The target is a nucleotidyltransferase domain-containing protein from a Nitrospirota bacterium: MMIEVFSLATIRERFGTGTPRRQFLYERLHAVVTRLYETGKVRHIYLFGSFSTEAPMPNDVDLFVVMAADFRTTGLPDELLAVFIHDTCRIRYNADVFWVTESIGAEHIADALTVFSRDRQFRTQPIVEVIP

The starting binder was a nanobody: QVQLVESGGGLVQSGDSLRLSCTASGRTRFVLKMGWYRQAPGKRRELVADIFRSGSTNYADSVKGRFTISRDNTKDTVYLQMNSLKPEDTAVYYCNAWDLYRQRDYWGKGTQVTVSS

Folding the sequences together gives this model.
Amino acid sequence: MMIEVFSLATIRERFGTGTPRRQFLYERLHAVVTRLYETGKVRHIYLFGSFSTEAPMPNDVDLFVVMAADFRTTGLPDELLAVFIHDTCRIRYNADVFWVTESIGAEHIADALTVFSRDRQFRTQPIVEVIP
Amino acid sequence: QVQLVESGGGLVQSGDSLRLSCTASGRTRFVLKMGWYRQAPGKRRELVADIFRSGSTNYADSVKGRFTISRDNTKDTVYLQMNSLKPEDTAVYYCNAWDLYRQRDYWGKGTQVTVSS
């Protein structure tokens, strides 16, 4: 599977303009990615779902995040911890963050990417990797 | 949540075949791996076989060539075809699922397989 790598600036240009809804979701994405990088433990951030397609009214931002093998949520400040708690992240950032550490193994990570490359009707959808 | 229900266990003779099934229900879209573990009396629970949503499989050495795992993602069901059963295969077989959404394993209640000589 070939996954293109886009900066946040490129993501804004391609997906975060055109409608107030997409502008709003980009600001949510930017906030989440900022918090993730503040941990110092990000290995990969993958954007998928309707926000990364031509859909006119995406509902939320969908991310799959791979953290370093030694990453732990214990001791994180509340603002950072919120990104890793599913319900809190959905409320605060309008984002579904699915995350693992590298310790789960490359085979599980590849399988997750295959799942995320399909929508609910099993049609292929794009995944992009996000960098600052 | 994910719930797992096994079926297909029973008492069979050495050399017989048996097919186990396990159906997942609930929030199953992000169940990436399903599989079977077994536990014989006095032993630790051990992996028998697992299968990724993509179709990739792993088998314990003790069952390679005799057991086949398969998965129907449209039914959220995993199957274990057990051929050439031996008394050593006697155990409770537990269905397992790894769910990315909750980042946790879920377990079935288990089904007894007894292989008599």

The site combined a largely helical stretch of the target, from Ile104 to Phe116, with the strand at Phe98 to Val100 and nearby His86. It offered both hydrophobic surface (Phe98, Val115, Phe116) and polar side chains (Glu107, His108, Asp111). Residues are numbered sequentially along each chain, not by an antibody scheme. Every structure and effect on binding here came from prediction, and none was measured.

## Mutant 1

Phe30Ile with Gln103Met was computed to be unfavorable, and the starting design remained the parent. In CDR1, Phe30 had rested against target Phe98, Val115 and Phe116, while Gln103 in CDR3 had hydrogen-bonded to the backbone of target Trp99. Methionine lacks the amide for such a bond, but the mutant could not be placed reliably, and neither mutation could be singled out.

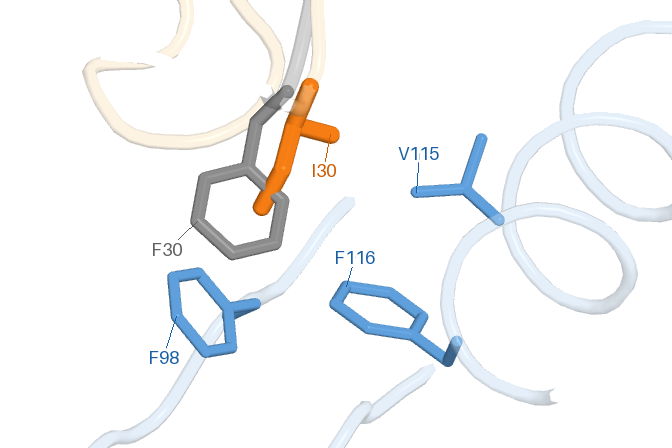
Phe30Ile beside target Phe98, Val115 and Phe116, with the old side chain gray, the new one orange and the target blue. These views use one predicted model apiece and draw its polar contacts as dashes; the description keeps to bonds found in a majority of the models.

## Mutant 2

With Leu100Phe and Tyr101Asn in CDR3, computed binding went down. Leu100 had touched target Phe64, Phe98 and Phe116, and Tyr101 had lain against target His86 and Phe98, hydrogen-bonding to the histidine. The new binding geometry was uncertain. Crowding at 100 or loss of the ring at 101 could have been responsible.

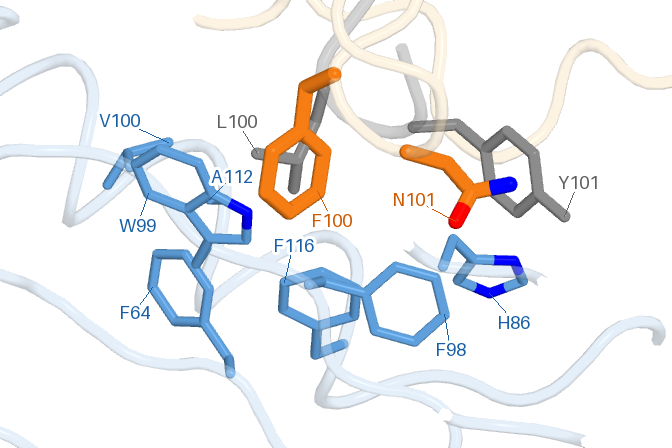
Leu100Phe and Tyr101Asn with target Phe64, His86, Phe98 and Phe116.

## Mutant 3

Phe52Tyr and Arg53Tyr, both in CDR2, were predicted to be highly beneficial, and this mutant became the parent. Tyr52 kept the contacts with target Glu107, His108 and Asp111 and added a hydrogen bond to Glu107. Tyr53 preserved the backbone hydrogen bond to Asp111 and the contact with Val115 while also reaching Thr114.

Elsewhere, binder Arg29 came against target Arg120, and framework Thr74 met target Phe122. Broader coverage of the helix plausibly helped, although the contributions of the two tyrosines were not separated.

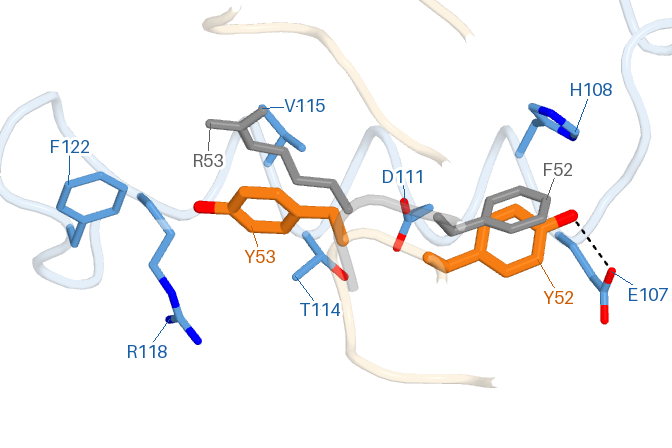
Phe52Tyr and Arg53Tyr with target Glu107, His108, Asp111, Thr114 and Val115.

## Mutant 4

The modelled interaction got much weaker with Tyr53Asp and Tyr101Phe. Aspartate removed the ring that had covered target Thr114 and Val115 and may have been repelled by Asp111. Phenylalanine lacked the hydroxyl for the hydrogen bond to target His86. No dependable complex emerged to distinguish these explanations.

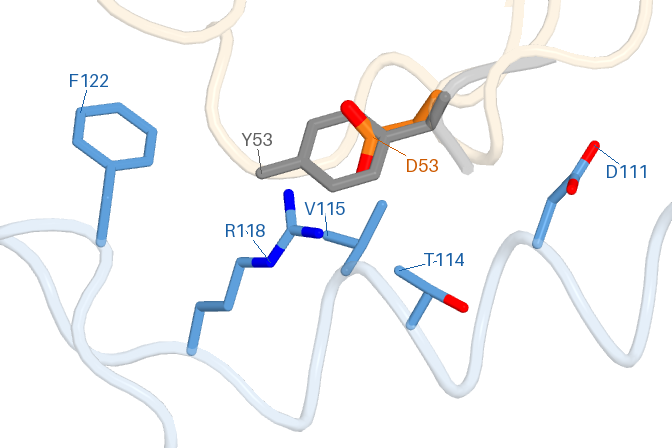
Tyr53Asp near target Asp111, Thr114 and Val115.

## Mutant 5

Lys33Pro with Tyr101Trp was superior by the score, and both mutations were carried forward. Lys33 had only grazed target His108 and Asp111, whereas proline settled against His108. Trp101 still met target His86 and Phe98, but without tyrosine's hydrogen bond, which was therefore dispensable in this combination. A larger aromatic face, a stiffer CDR1 or both may have supplied the gain.

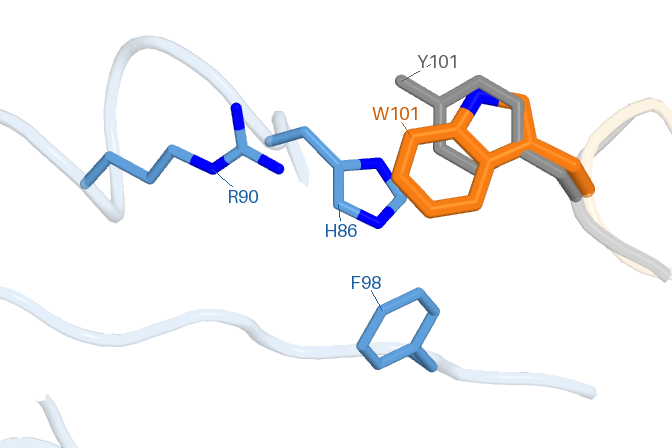
Tyr101Trp with target His86, Arg90 and Phe98.

## Mutant 6

Phe30Leu and Ser54Pro together were predicted to be strongly deleterious. Ser54 had hydrogen-bonded to target Asp111 through both backbone and side chain, and had touched Thr114. Proline has neither a backbone NH nor a hydroxyl, making it a likely cause. Leucine also offered less surface to target Phe98, Val115 and Phe116, but the mutant's own contacts were unresolved.

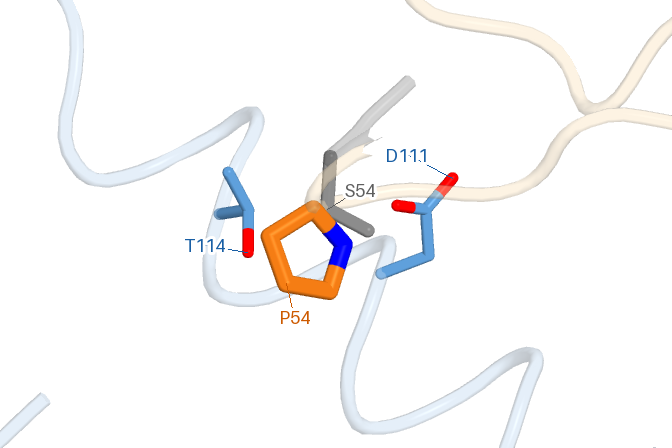
Ser54Pro, laid onto the parent's pose, beside target Asp111 and Thr114.

## Mutant 7

Computed binding fell sharply with Leu32Phe and Leu100Glu. Leu32 had fitted against target His108, Asp111 and Ala112, and Leu100 against Phe116. The prediction did not settle on a placement. A ring may have been too bulky beside the helix, and a carboxylate would be costly to bury against phenylalanine.

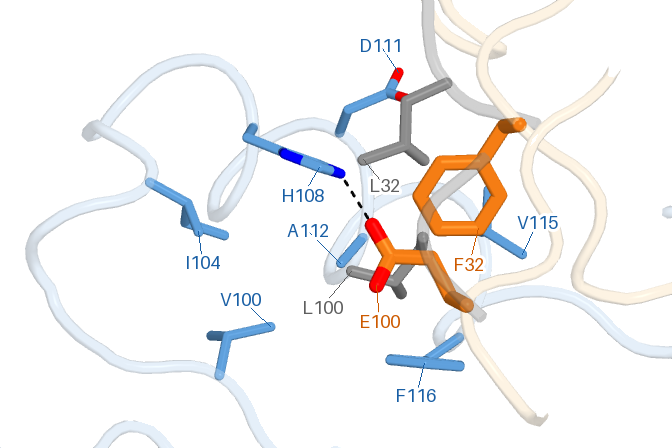
Leu32Phe and Leu100Glu with target His108, Asp111, Ala112 and Phe116.

## Mutant 8

Arg29Gln plus Gln103Tyr was computed to be very unfavorable. Arg29 had sat near the like charge of target Arg120, so a neutral residue might have eased repulsion. Any such relief was apparently outweighed, perhaps because tyrosine could not reproduce glutamine's hydrogen bond to the target Trp99 backbone. The modelled complex was too uncertain to confirm this.

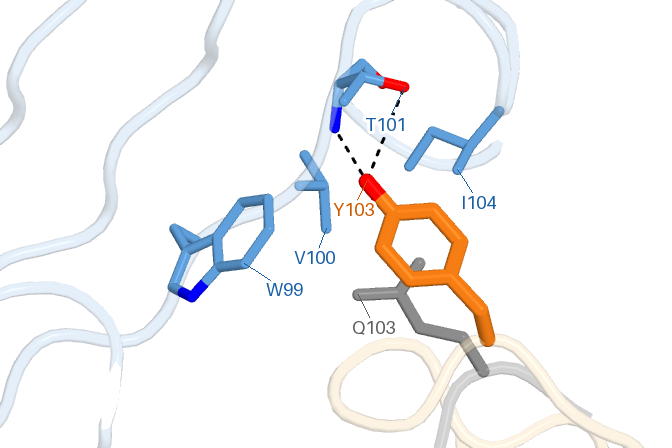
Gln103Tyr near target Trp99, Val100, Thr101 and Ile104.

## Mutant 9

The mutant carrying Ser54Asn and Leu100Ile was far inferior by the score. Asn54 retained the backbone hydrogen bond to target Asp111 but lost the side-chain one. Ile100 left target Phe116 for Phe64, His108 and Ala112.

The disturbance spread: binder Phe30 lost target Val115, Leu32 lost His108, and Gln103 no longer bonded to the Trp99 backbone. Two chemically mild mutations thus seemed to shift the fit across all three CDRs.

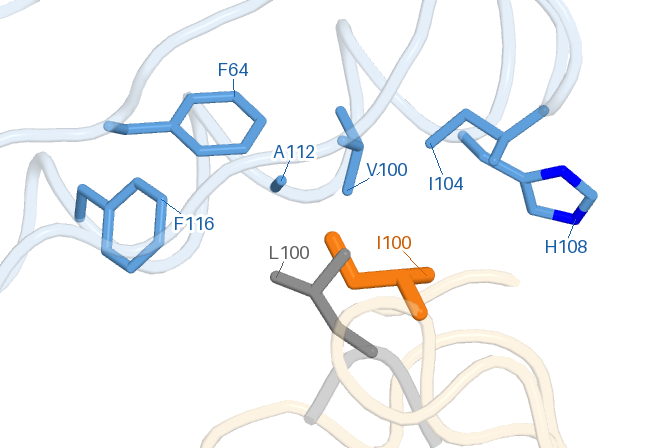
Leu100Ile among target Phe64, His108, Ala112 and Phe116.

## Mutant 10

Phe30Leu with Tyr52His made the modelled interaction much weaker. Leu30 reached target Phe98 and Phe116 but not Val115. His52 formed hydrogen bonds to target Glu107 and Asp111 but gave up His108. Binder Leu32 also parted from His108, and Ser54 from Thr114. The added hydrogen bonds apparently did not compensate for looser packing along the helix.

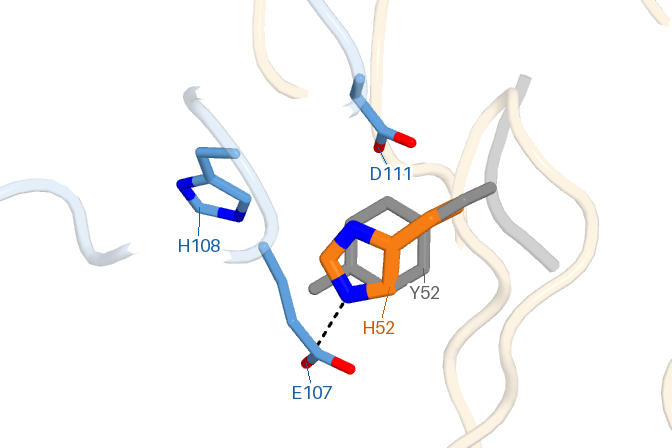
Tyr52His with target Glu107, His108 and Asp111.

## Mutant 11

Phe30Leu combined with Pro33Arg was predicted to be roughly neutral, and the parent was kept. Leu30 again missed target Val115, while Arg33 replaced proline's packing against target His108 with a hydrogen bond. Unless arginine was masking a substantial cost, leucine was tolerated at 30, which points to Ser54Pro and Tyr52His as the main liabilities in mutants 6 and 10.

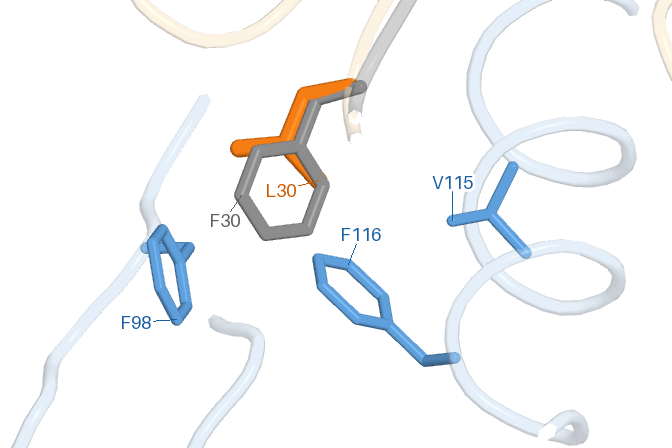
Phe30Leu beside target Phe98, Val115 and Phe116.

## Mutant 12

Arg29Trp and Trp98Asn sent computed binding steeply down. The binder's Trp98, in CDR3, had covered target Ile104 and His108, a surface that a small polar asparagine would struggle to match. Tryptophan at 29 removed the charge near target Arg120 but added bulk. With no trustworthy pose, either mutation could have caused the loss.

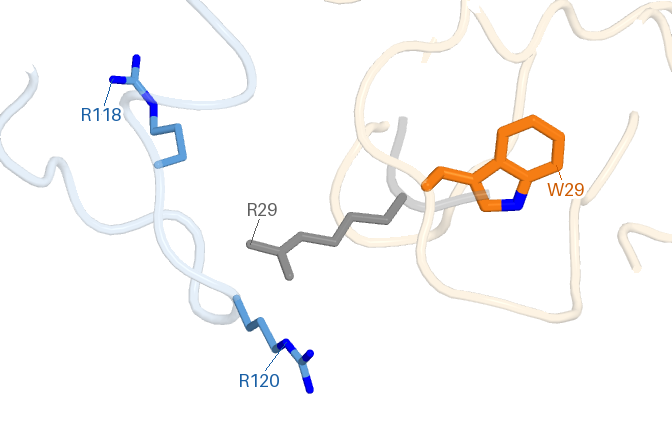
Arg29Trp near target Arg118 and Arg120.

## Mutant 13

Tyr53Lys with Trp98His was computed to be strongly unfavorable. Tyr53 had lain over target Thr114 and Val115, and Trp98 over Ile104 and His108. Exchanging these broad rings for a flexible cation and a smaller, more polar ring probably reduced coverage of the helix, though the nanobody's position could not be established.

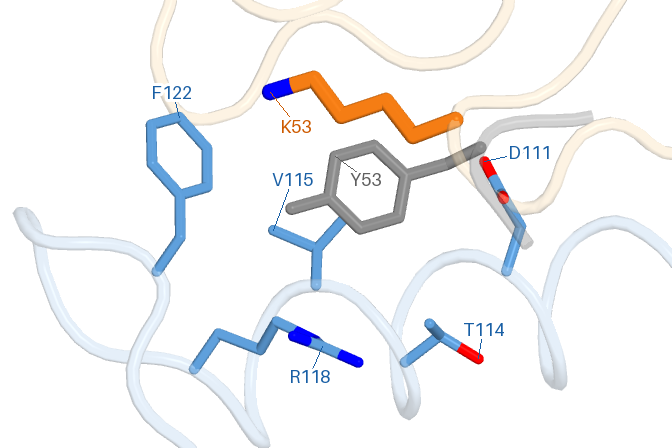
Tyr53Lys with target Asp111, Thr114, Val115 and Arg118.

## Mutant 14

Pairing Phe30Leu with Leu32Phe was predicted to be highly deleterious. Leu30 lost target Val115, and Phe32 picked it up at the expense of His108. Binder Ser54 also lost target Thr114, Leu100 lost Phe116, and Gln103 lost its bond to the Trp99 backbone. Given mutant 11, the ring at 32 was the likelier cause, perhaps by wedging the surfaces apart.

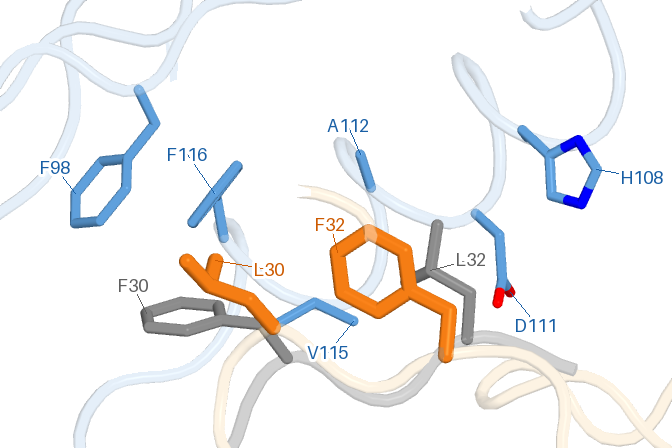
Phe30Leu and Leu32Phe with target Phe98, His108, Ala112, Val115 and Phe116.

## Mutant 15

Ser54Tyr and Leu100Pro gave a design far inferior by the score. Tyrosine was probably too large to mimic serine's close hydrogen bonding to target Asp111, and proline may have bent CDR3 while removing leucine's reach to target Phe116. These inferences rest on the parent's contacts, since the mutant's arrangement was unclear.

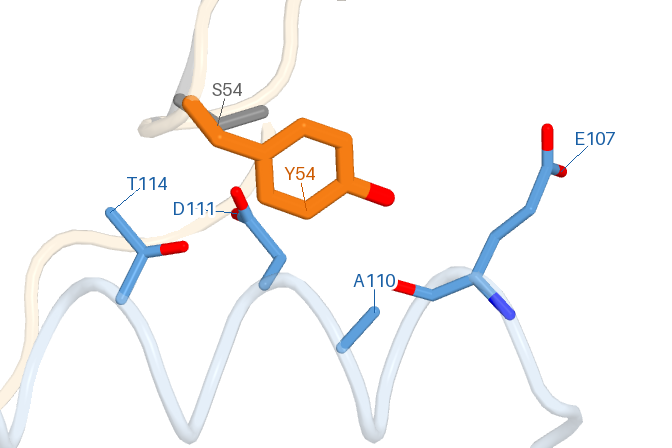
Ser54Tyr, laid onto the parent's pose, near target Glu107, Ala110, Asp111 and Thr114.

## Mutant 16

With Phe30Ile and Val31Ile, computed binding went up, and the mutant became the parent. Ile30 maintained the contacts with target Phe98, Val115 and Phe116, including the valine that leucine had missed. Neither residue at 31 touched the target consistently. Binder Arg29 was no longer close to target Arg120, possibly easing repulsion, but the contacts otherwise did little to explain the gain.

Phe30Ile had also appeared in mutant 1, so that loss may have reflected Gln103Met or the different parent.

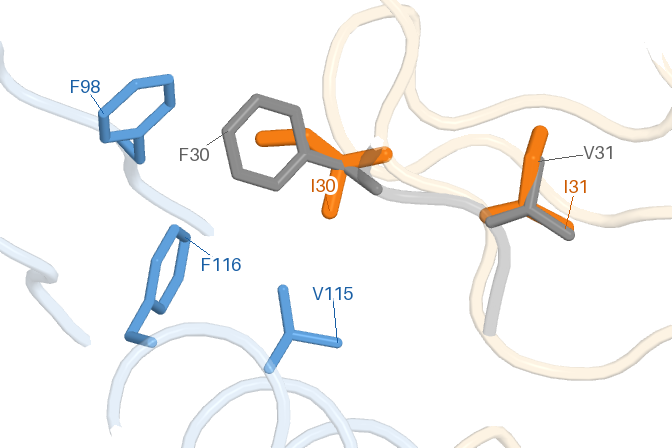
Phe30Ile and Val31Ile, shown with target Phe98, Val115 and Phe116.

## Mutant 17

The modelled interaction weakened greatly with Leu32Gln and Tyr53Ser. Glutamine put a polar amide where leucine had met target His108, Asp111 and Ala112. Serine was presumably too short to span target Thr114, Val115 and Arg118 as tyrosine had. No credible placement was found, and the two effects could not be separated.

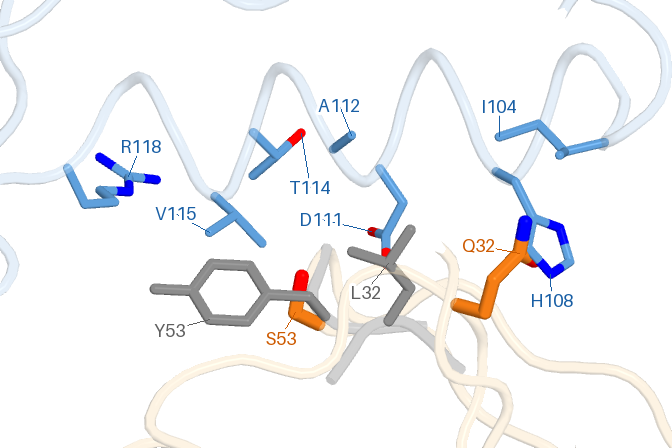
Leu32Gln and Tyr53Ser, laid onto the parent's pose, with target His108, Asp111, Ala112, Thr114, Val115 and Arg118.

## The design and its site

The best design overall was mutant 16, far superior to the start by the score and with a confidently predicted interface. It carried Phe30Ile, Val31Ile, Lys33Pro, Phe52Tyr, Arg53Tyr and Tyr101Trp.

Its sequence was: QVQLVESGGGLVQSGDSLRLSCTASGRTRIILPMGWYRQAPGKRRELVADIYYSGSTNYADSVKGRFTISRDNTKDTVYLQMNSLKPEDTAVYYCNAWDLWRQRDYWGKGTQVTVSS

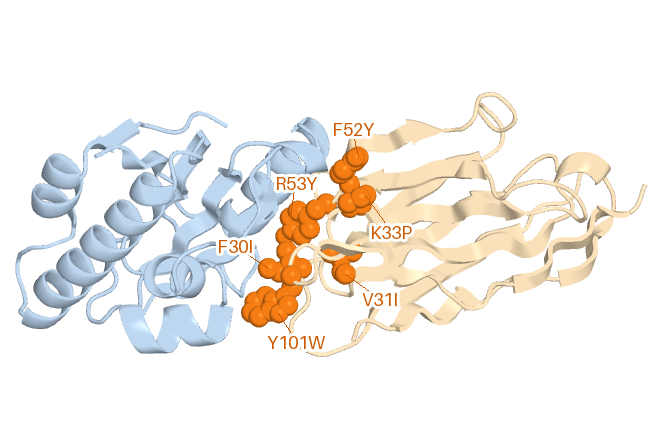
The whole final complex, with the target pale blue, the binder pale orange and side chains that differ from the start as orange spheres.

Because mutations came in pairs, preferences at single positions remain inferences. Along the target's helix, the predictions favor tyrosines at binder 52 and 53, covering Glu107, His108, Thr114 and Val115, and a small serine at 54 that bonds to Asp111 through backbone and side chain. Binder Leu32 and Trp98 add hydrophobic cover around target His108. Proline suits position 33, where arginine also appears tolerable.

On the target's aromatic surface, the predictions favor isoleucine or phenylalanine at binder 30, spanning Phe98, Val115 and Phe116, leucine at 100 against Phe116, and tryptophan or tyrosine at 101 against His86 and Phe98. Glutamine at 103 supplies the hydrogen bond to the target's strand.

They disfavor designs that put small or charged residues at 53, replace Ser54 or Leu100, enlarge Leu32 or make it polar, or shrink the rings at 52, 98 and 101. Overall, the predictions favor close packing around the hydrogen bonds to Asp111, and extra polar contacts appear to be a poor substitute for it.